The target is alpha-ribazole-5'-phosphate phosphatase from Actinomycetota.

Target sequence: MTEPVRLLLARHGRTEWHRDNRYVSRTDIGIDETGREQAQTLAQRAKEESPSLVLSSPLKRALLTAGPAAEACGLQPETDDRLRELDFGGWEGKTFGEIRAQDPERAERFLHSAEHGFPGGEPLEDGAGRILAVFEDLRRSHAGRTVLVVAHNTLLRLGLCAVLGVPLGEYRRRLPRVVNGAVSEVRFGEGGGALYSLNDPGQAKRTQREGKAQ

Starting minibinder sequence: MTKLIEKKIIKTKDYTIRIEIFKSEKKTYLEVSISKNGSDASDQRYISIILKDNGEVISISYGFL

Modelled complex:
């Protein structure tokens, strides 16, 4: 019987503040000073967990987050294109307010149903499919080992929905966020995956985080 | 056509709250969102209320983007 791979899922650190509330996928922005602090927190967590691999989205914000964690473990980060954020299509770079002003009927439909995805963007099932393929590859190559995976909010939530058998259109309602600086654990084996923890802030941050949960 | 009529932004150390009112020919959209500072739209919590010109509520929606 093959041991499952232990996947530690982390979202990249926070990005530049003037991009607050804009959809960001393909735009290759870095992380801000808070994001660099979050990367250092993740590095401390990675040292505690001793992953045998640090695998990252190739986007700058993810690599800048994964690098310190890999270094803390004596590793180099590896990348996989399948870990990129979901392509948001024509909404790239826009706030929801700007989207509403330009196309209020489409904005309203999106608020009621995630099943239609992002106009001109990547279907939800394609995003879920590519991150599950990464998990399957890791199940085969890293059985019984721990892998830190650094990726993006929407993609990680779709992957978790797929692992748990949650309909992908419900991802916003069922998994409303993946928190920067926190680690979610999935154990992924031949029979599928099991969620062991979601948004675990680690011991040093636990007392502060409960007053800010949202 | 829908136009932004009013926007209020409340910033705290950790969060930004946006209150926006949009108006079209027949509808008013009241949108309230909260996001953690330095996040993108996919982290935003929102409430959207759509009203007729006479103030009647047509719909209320809420969630994450």
């Amino acid at each position: 019987m093959t041991e499952p791979v232990r996947l530690l899922l982390a979202r990249h650190g926070r990005t530049e503040w003037h991009r607050d509330n804009r959809y960001v996928s393909r735009t290759d922005i870095g992380i801000d000073e808070t994001g660099r602090e979050q990367a250092q927190t993740l590095a401390q967590r990675a040292k505690e967990e001793s992953p045998s691999l640090v695998l990252s989205s190739p986007l700058k914000r993810a690599l800048l987050t994964a690098g310190p964690a890999a270094e803390a473990c004596g590793l180099q980060p590896e990348t996989d294109d399948r870990l990129r954020e979901l392509d948001f299509g024509g909404w790239e770079g826009k706030t929801f307010g700007e989207i509403r002003a330009q196309d209020p009927e489409r904005a309203e439909r999106f608020l009621h149903s995630a099943e239609h995805g992002f106009p001109g963007g990547e279907p939800l099932e394609d995003g879920a499919g590519r991150i599950l393929a990464v998990f399957e590859d890791l199940r085969r190559s890293h059985a019984g080992r721990t892998v830190l995976v650094v990726a993006h909010n929407t993609l990680l939530r779709l992957g978790l929905c797929a692992v748990l058998g949650v309909p992908l259109g419900e991802y916003r309602r069922r998994l409303p966020r993946v928190v920067n600086g926190a680690v979610s654990e999935v154990r992924f084996g031949e029979g599928g995956g099991a969620l062991y923890s979601l948004n675990d802030p680690g011991q040093a941050k636990r007392t502060q985080r409960e007053g800010k949960a949202q | 056509m829908t136009k932004l009529i009013e926007k209020k932004i409340i910033k705290t150390k950790d969060y930004t709250i946006r209150i926006e009112i949009f108006k079209s020919e027949k509808k008013t959209y009241l949108e309230v969102s909260i996001s953690k500072n330095g996040s993108d739209a996919s982290d935003q919590r929102y409430i959207s209320i759509i009203l007729k010109d006479n103030g009647e509520v047509i719909s209320i929606s809420y969630g994450f983007l």

All structures and outcomes here are computed predictions, plausible but untested by experiment.

Step 1. How should the binder variant S42->N rank in predicted binding against the baseline, here the starting design?

Prediction: Below the baseline. In a binder loop, S42 hydrogen-bonds to target N153 through both backbone and side chain. With asparagine, the binder has no reliable placement. The larger side chain may fit poorly despite being polar.

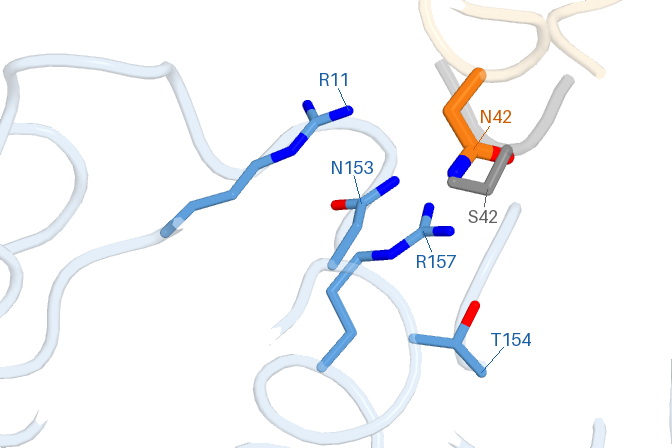
S42->N, with the old side chain gray, the new one orange, and target R11, N153, T154 and R157 blue. The close-ups each come from a single predicted structure, whose polar contacts are dashed; the text goes by what most predictions agree on, which may be fewer bonds.

Step 2. Is the Y15->F + S42->P variant expected to hold the target more tightly?

Prediction: Seemingly not; its grip loosens. Binder Y15, on strand 2, has no lasting target contact, while S42 bonds to target N153. The variant's position is uncertain. Proline lacks both a hydroxyl and a backbone NH, making it the likelier culprit, but neither substitution is tested alone.

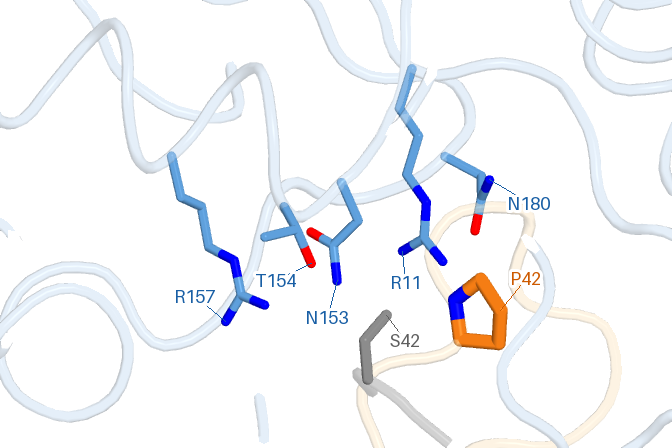
S42->P, laid onto the earlier design's pose, with target R11, N153, T154 and R157.

Step 3. True or false: A41->L would outperform the baseline in modelled binding.

Prediction: False, it would underperform. Binder loop residue A41 makes a backbone-to-backbone hydrogen bond with target R22 and nestles against R22 and Y23. The leucine variant cannot be placed with confidence, suggesting that this close approach leaves little spare room.

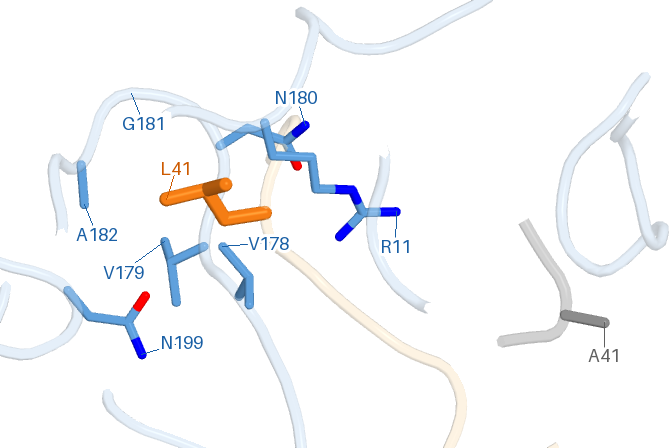
A41->L, laid onto the earlier design's pose, with target R11, V178, V179 and N180.

Step 4. Where should F22->H rank against the baseline in predicted binding?

Prediction: About level, so the baseline stays. On binder strand 2, F22 lies against target helix residues G97, R100 and A101. Histidine keeps G97 and R100 but loses A101. Meanwhile binder T2 gains a backbone hydrogen bond with target A101, and binder K27 a salt bridge with target E108, perhaps offsetting the smaller ring.

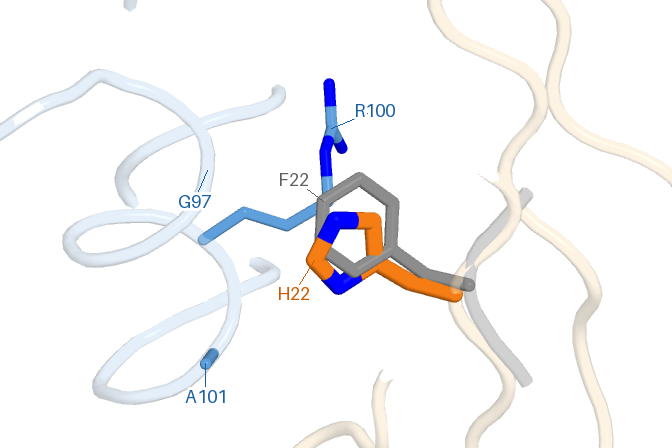
F22->H with target G97, R100 and A101.

Step 5. Does K36->E + F64->M hold the target more tightly in the model?

Prediction: Seemingly yes, and it becomes the baseline. On binder strand 3, K36 only grazes target R14, whereas E36 forms a salt bridge with target R177. On strand 5, M64 keeps the backbone hydrogen bond to target R172 and the contact with P176, but no longer rests on R177. An acid plausibly suits this arginine-rich surface better than lysine, though the gain belongs to the pair.

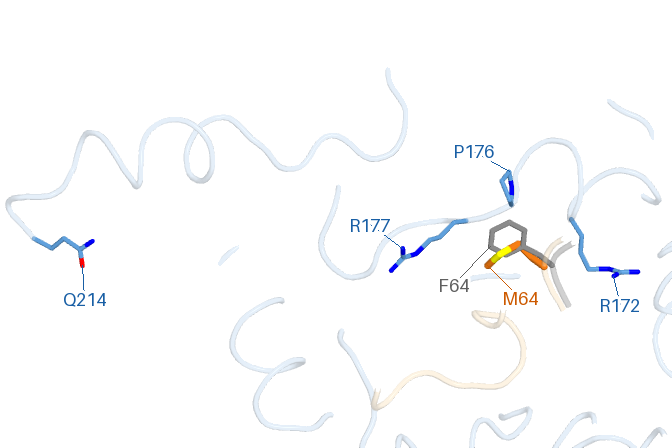
F64->M with target R172, P176 and R177.

Step 6. True or false: D40->Y would beat the baseline in predicted binding.

Prediction: False, it would fall short. In the baseline, binder loop residue D40 forms a salt bridge with target R11 and touches V24. With tyrosine, no dependable binding arrangement emerges. Lost charge, added bulk or both could be responsible.

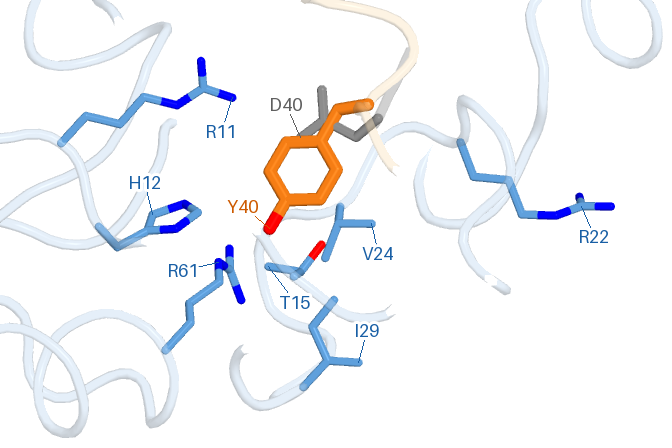
D40->Y with target R11, H12, R22 and V24.

Step 7. How should Y29->Q + L65->I rank against the baseline in modelled binding?

Prediction: Below it. Y29, on binder strand 3, leans on target R100. The binder's terminal L65 contacts target F96 and hydrogen-bonds through its backbone to target Y23. The variant's placement is unresolved. Removing the ring or moving the branch point could disturb packing, but their effects cannot be separated here.

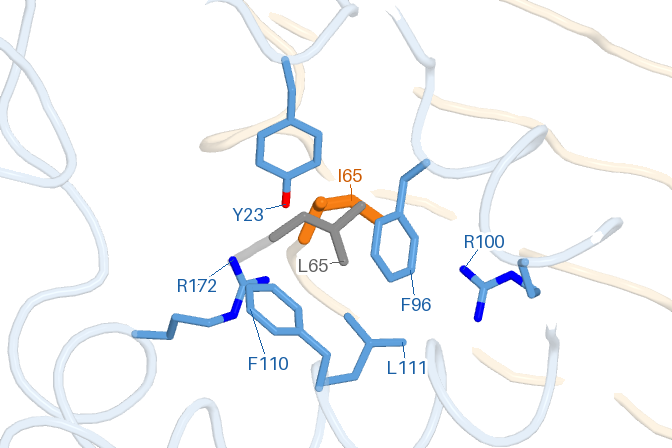
L65->I with target Y23, F96, F110 and R172.

Step 8. Is Q44->L expected to grip the target more tightly?

Prediction: Seemingly not; its hold weakens. Either side chain at this binder loop position touches target N21. However, binder S39 loses its hydrogen bonds to N21 and binder F22 loses contact with target A101, although binder L65 gains target F110. A nonpolar residue may unsettle this polar loop.

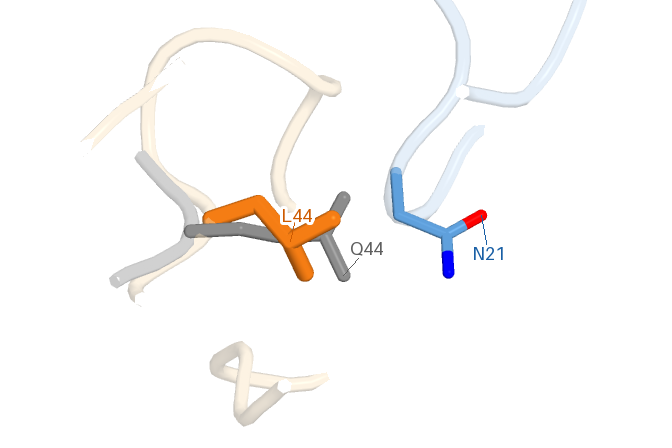
Q44->L with target N21.

Step 9. True or false: R18->N would outperform the baseline in computed binding.

Prediction: False, it would do worse. From binder strand 2, R18 hydrogen-bonds to target N21 and the backbone of target D20. Asparagine merely brushes N21, probably because it is too short. Binder S39 also loses its bonds to N21, and binder T2 its contact with target P104.

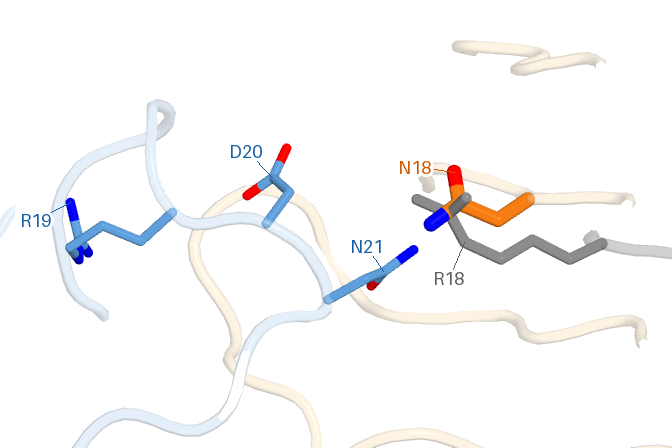
R18->N with target R19, D20 and N21.

Step 10. Where should E31->W + L65->I stand against the baseline in predicted binding?

Prediction: Roughly level, and neither substitution is kept. On binder strand 3, E31 lies against target R100 and forms a salt bridge with it. Tryptophan trades the bridge for packing against target F96, R100 and L111, while binder Y29 loses R100. Binder I65 still touches F96, but its backbone bond moves from target Y23 to R172. The gains and losses may cancel.

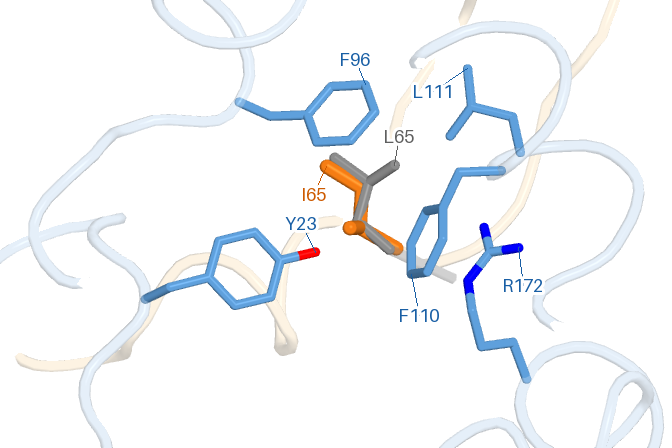
L65->I with target Y23, F96, L111 and R172.

Step 11. Does A41->W hold the target more firmly in the model?

Prediction: Seemingly not; its grip loosens greatly. Binder A41 sits against target R22 and Y23, bonded to the R22 backbone, and tryptophan leaves the binder without a convincing placement. Leucine hurts here and the larger tryptophan hurts badly, which points to a size limit.

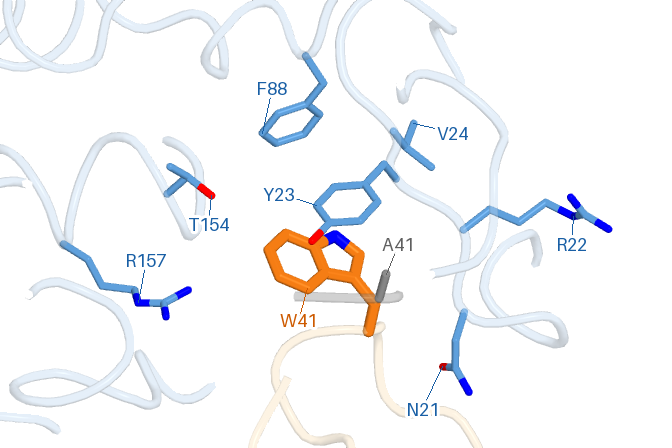
A41->W with target N21, R22, Y23 and V24.

Step 12. True or false: E31->D would surpass the baseline in predicted binding.

Prediction: True, by a large margin, and it becomes the baseline. Binder D31 keeps the salt bridge with target R100 without lying against it. Elsewhere, binder K11 gains a salt bridge with target D20, binder N37 meets target W17, and binder S39 trades a side-chain hydrogen bond to target N21 for one between backbones. The shorter acid may let the whole binder seat better.

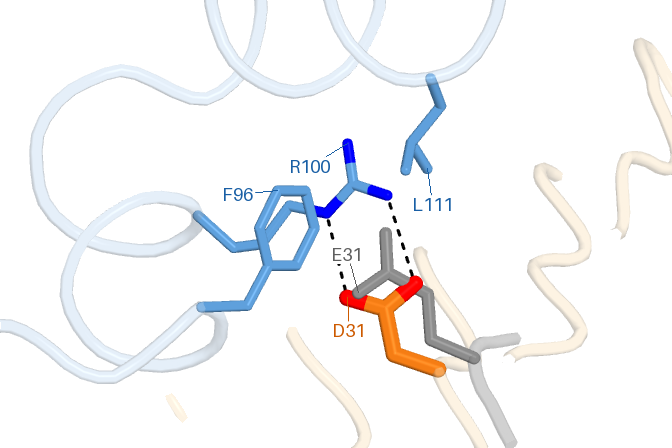
E31->D with target F96, R100 and L111.

Step 13. How should Y46->D rank against the baseline in modelled binding?

Prediction: Far below it. Y46, on binder strand 4, rests against target L111 and hydrogen-bonds to its backbone. Aspartate scarcely reaches L111, and the contacts just gained by binder K11, N37 and S39 revert. A short, charged side chain seems ill suited to a site that rewards reach and nonpolar surface.

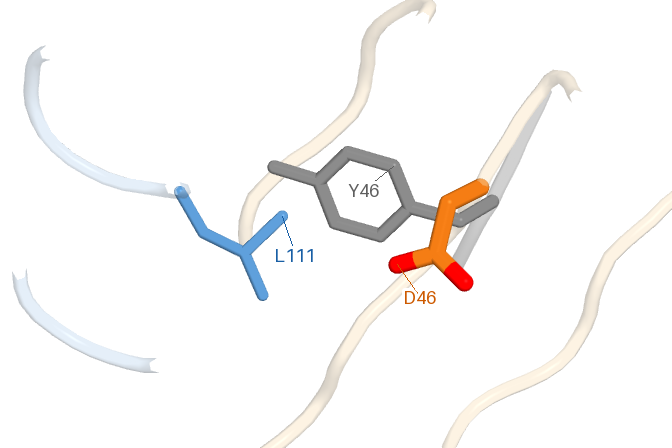
Y46->D with target L111.

Step 14. Is T2->A expected to hold the target more tightly?

Prediction: Seemingly yes, and it joins the baseline. Near the binder's N-terminus, T2 touches target A101 and P104. Alanine keeps P104 and makes a backbone-to-backbone hydrogen bond with A101, although binder N37 loses target W17. A smaller side chain may let the backbone approach the target helix.

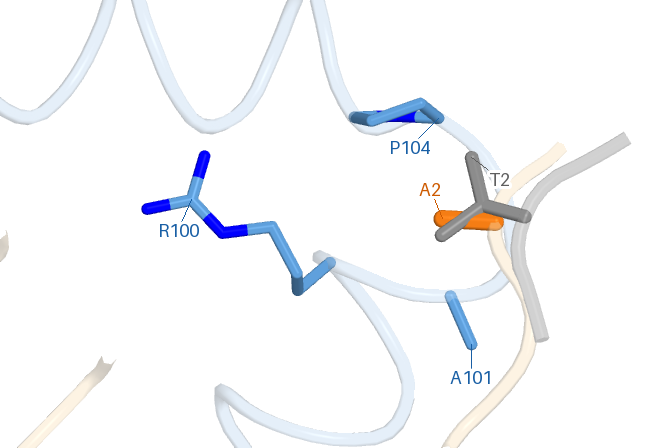
T2->A with target R100, A101 and P104.

Step 15. True or false: K27->E + D31->R would outperform the baseline in computed binding.

Prediction: False, it would underperform severely. Binder K27, in a loop, forms a salt bridge with target E108, as binder D31 does with target R100. With both charges reversed, the binder finds no trustworthy position. Repulsion is a likely cause, though each substitution's share is unknown.

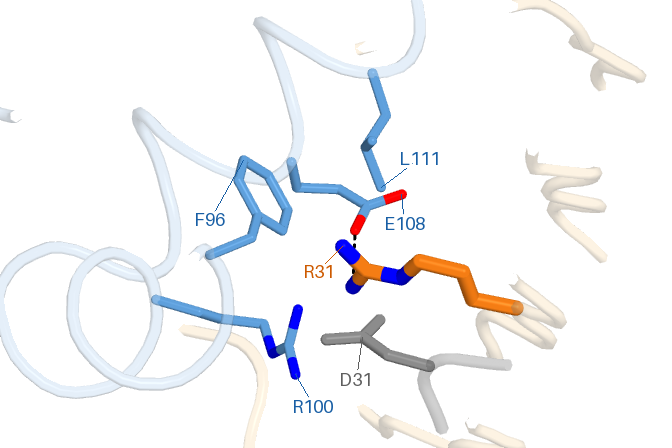
D31->R with target F96, R100, E108 and L111.

Step 16. Where should L65->A rank against the baseline in predicted binding?

Prediction: Below it. Alanine at the binder's C-terminus keeps the backbone bond to target Y23 and the contact with target F96. Elsewhere, binder K27 loses its salt bridge with target E108, and binder Y46 its hydrogen bond to target L111. Binder S39, Y46 and S48 gain contacts with target N21, F96 and E108 respectively, apparently without compensating. Leucine's bulk may help keep the binder aligned.

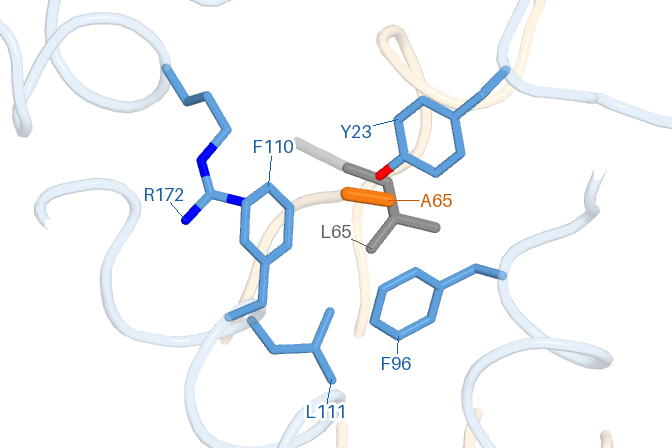
L65->A with target Y23, F96, F110 and L111.

Step 17. Does M64->V grip the target more tightly in the model?

Prediction: Seemingly not; its grip stays similar, and M64 is retained. On binder strand 5, valine preserves the backbone bond to target R172 and the contact with P176, and adds packing against R172. Side-chain shape may matter little because the hydrogen bond comes from the backbone.

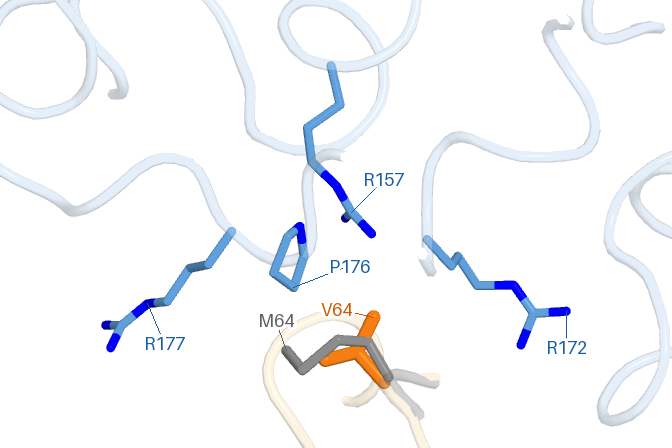
M64->V with target R157, R172, P176 and R177.

Step 18. True or false: K13->E + D43->N would beat the baseline in predicted binding.

Prediction: False, it would fall far behind. Both positions lie in binder loops. K13 only skims target K212, and E13 has no persistent contact. D43 forms salt bridges with target R11 and R177, whereas N43 offers just a hydrogen bond to R11. Losing that charge is the likelier explanation, but the paired substitutions leave it unproven.

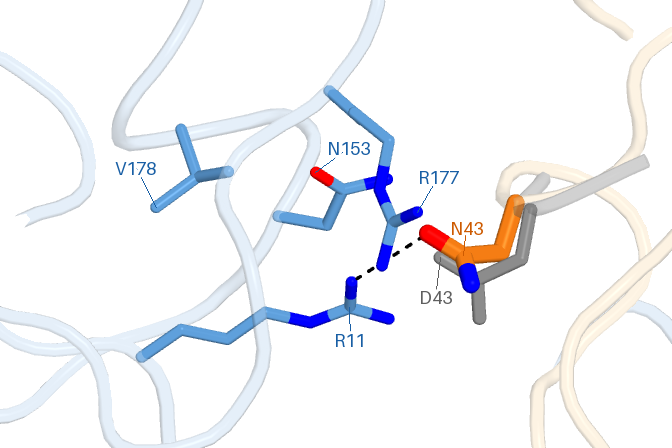
D43->N with target R11, N153, R177 and V178.

The best design overall is the baseline from step 14, carrying T2->A + E31->D + K36->E + F64->M. It is predicted to bind far better than the starting design, with a confidently modelled interface.

Final sequence: MAKLIEKKIIKTKDYTIRIEIFKSEKKTYLDVSISENGSDASDQRYISIILKDNGEVISISYGML

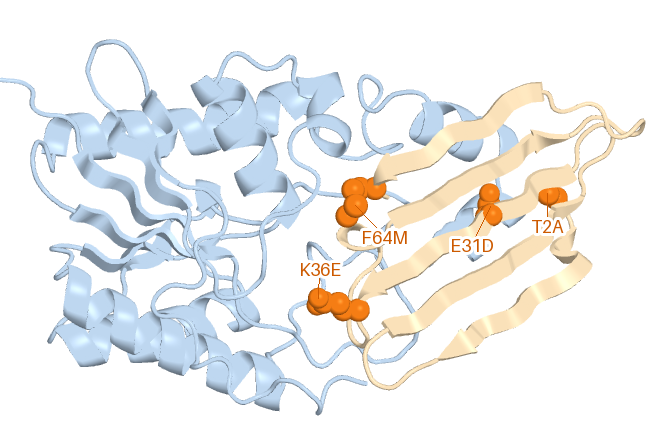
The final complex, with the target pale blue, the binder pale orange and the side chains that differ from the start as orange spheres.

For this target, the predictions favor a binder that meets arginines with acids: D31 facing target R100, E36 facing R177, D40 facing R11, and D43 reaching both R11 and R177. Length matters as well as charge, since aspartate in place of glutamate at binder position 31 gives the largest predicted gain. Binder K27 supplies the opposite pairing with target E108.

They also favor small side chains where the binder's backbone comes close: A2 at target A101, A41 at target R22 and Y23, and S42 at target N153. Other sites appear to need reach or bulk, with binder R18 extending to target D20 and N21, Y46 to target L111, and L65 to target F96. Binder positions 22 and 64 are more forgiving, accepting histidine and valine respectively.

The predictions disfavor enlarging binder residues 40 to 42, replacing Q44 with leucine, and shortening R18, Y46 or L65. Judging from paired substitutions, reversing the charges at binder positions 27 and 31 or neutralizing D43 is also best avoided.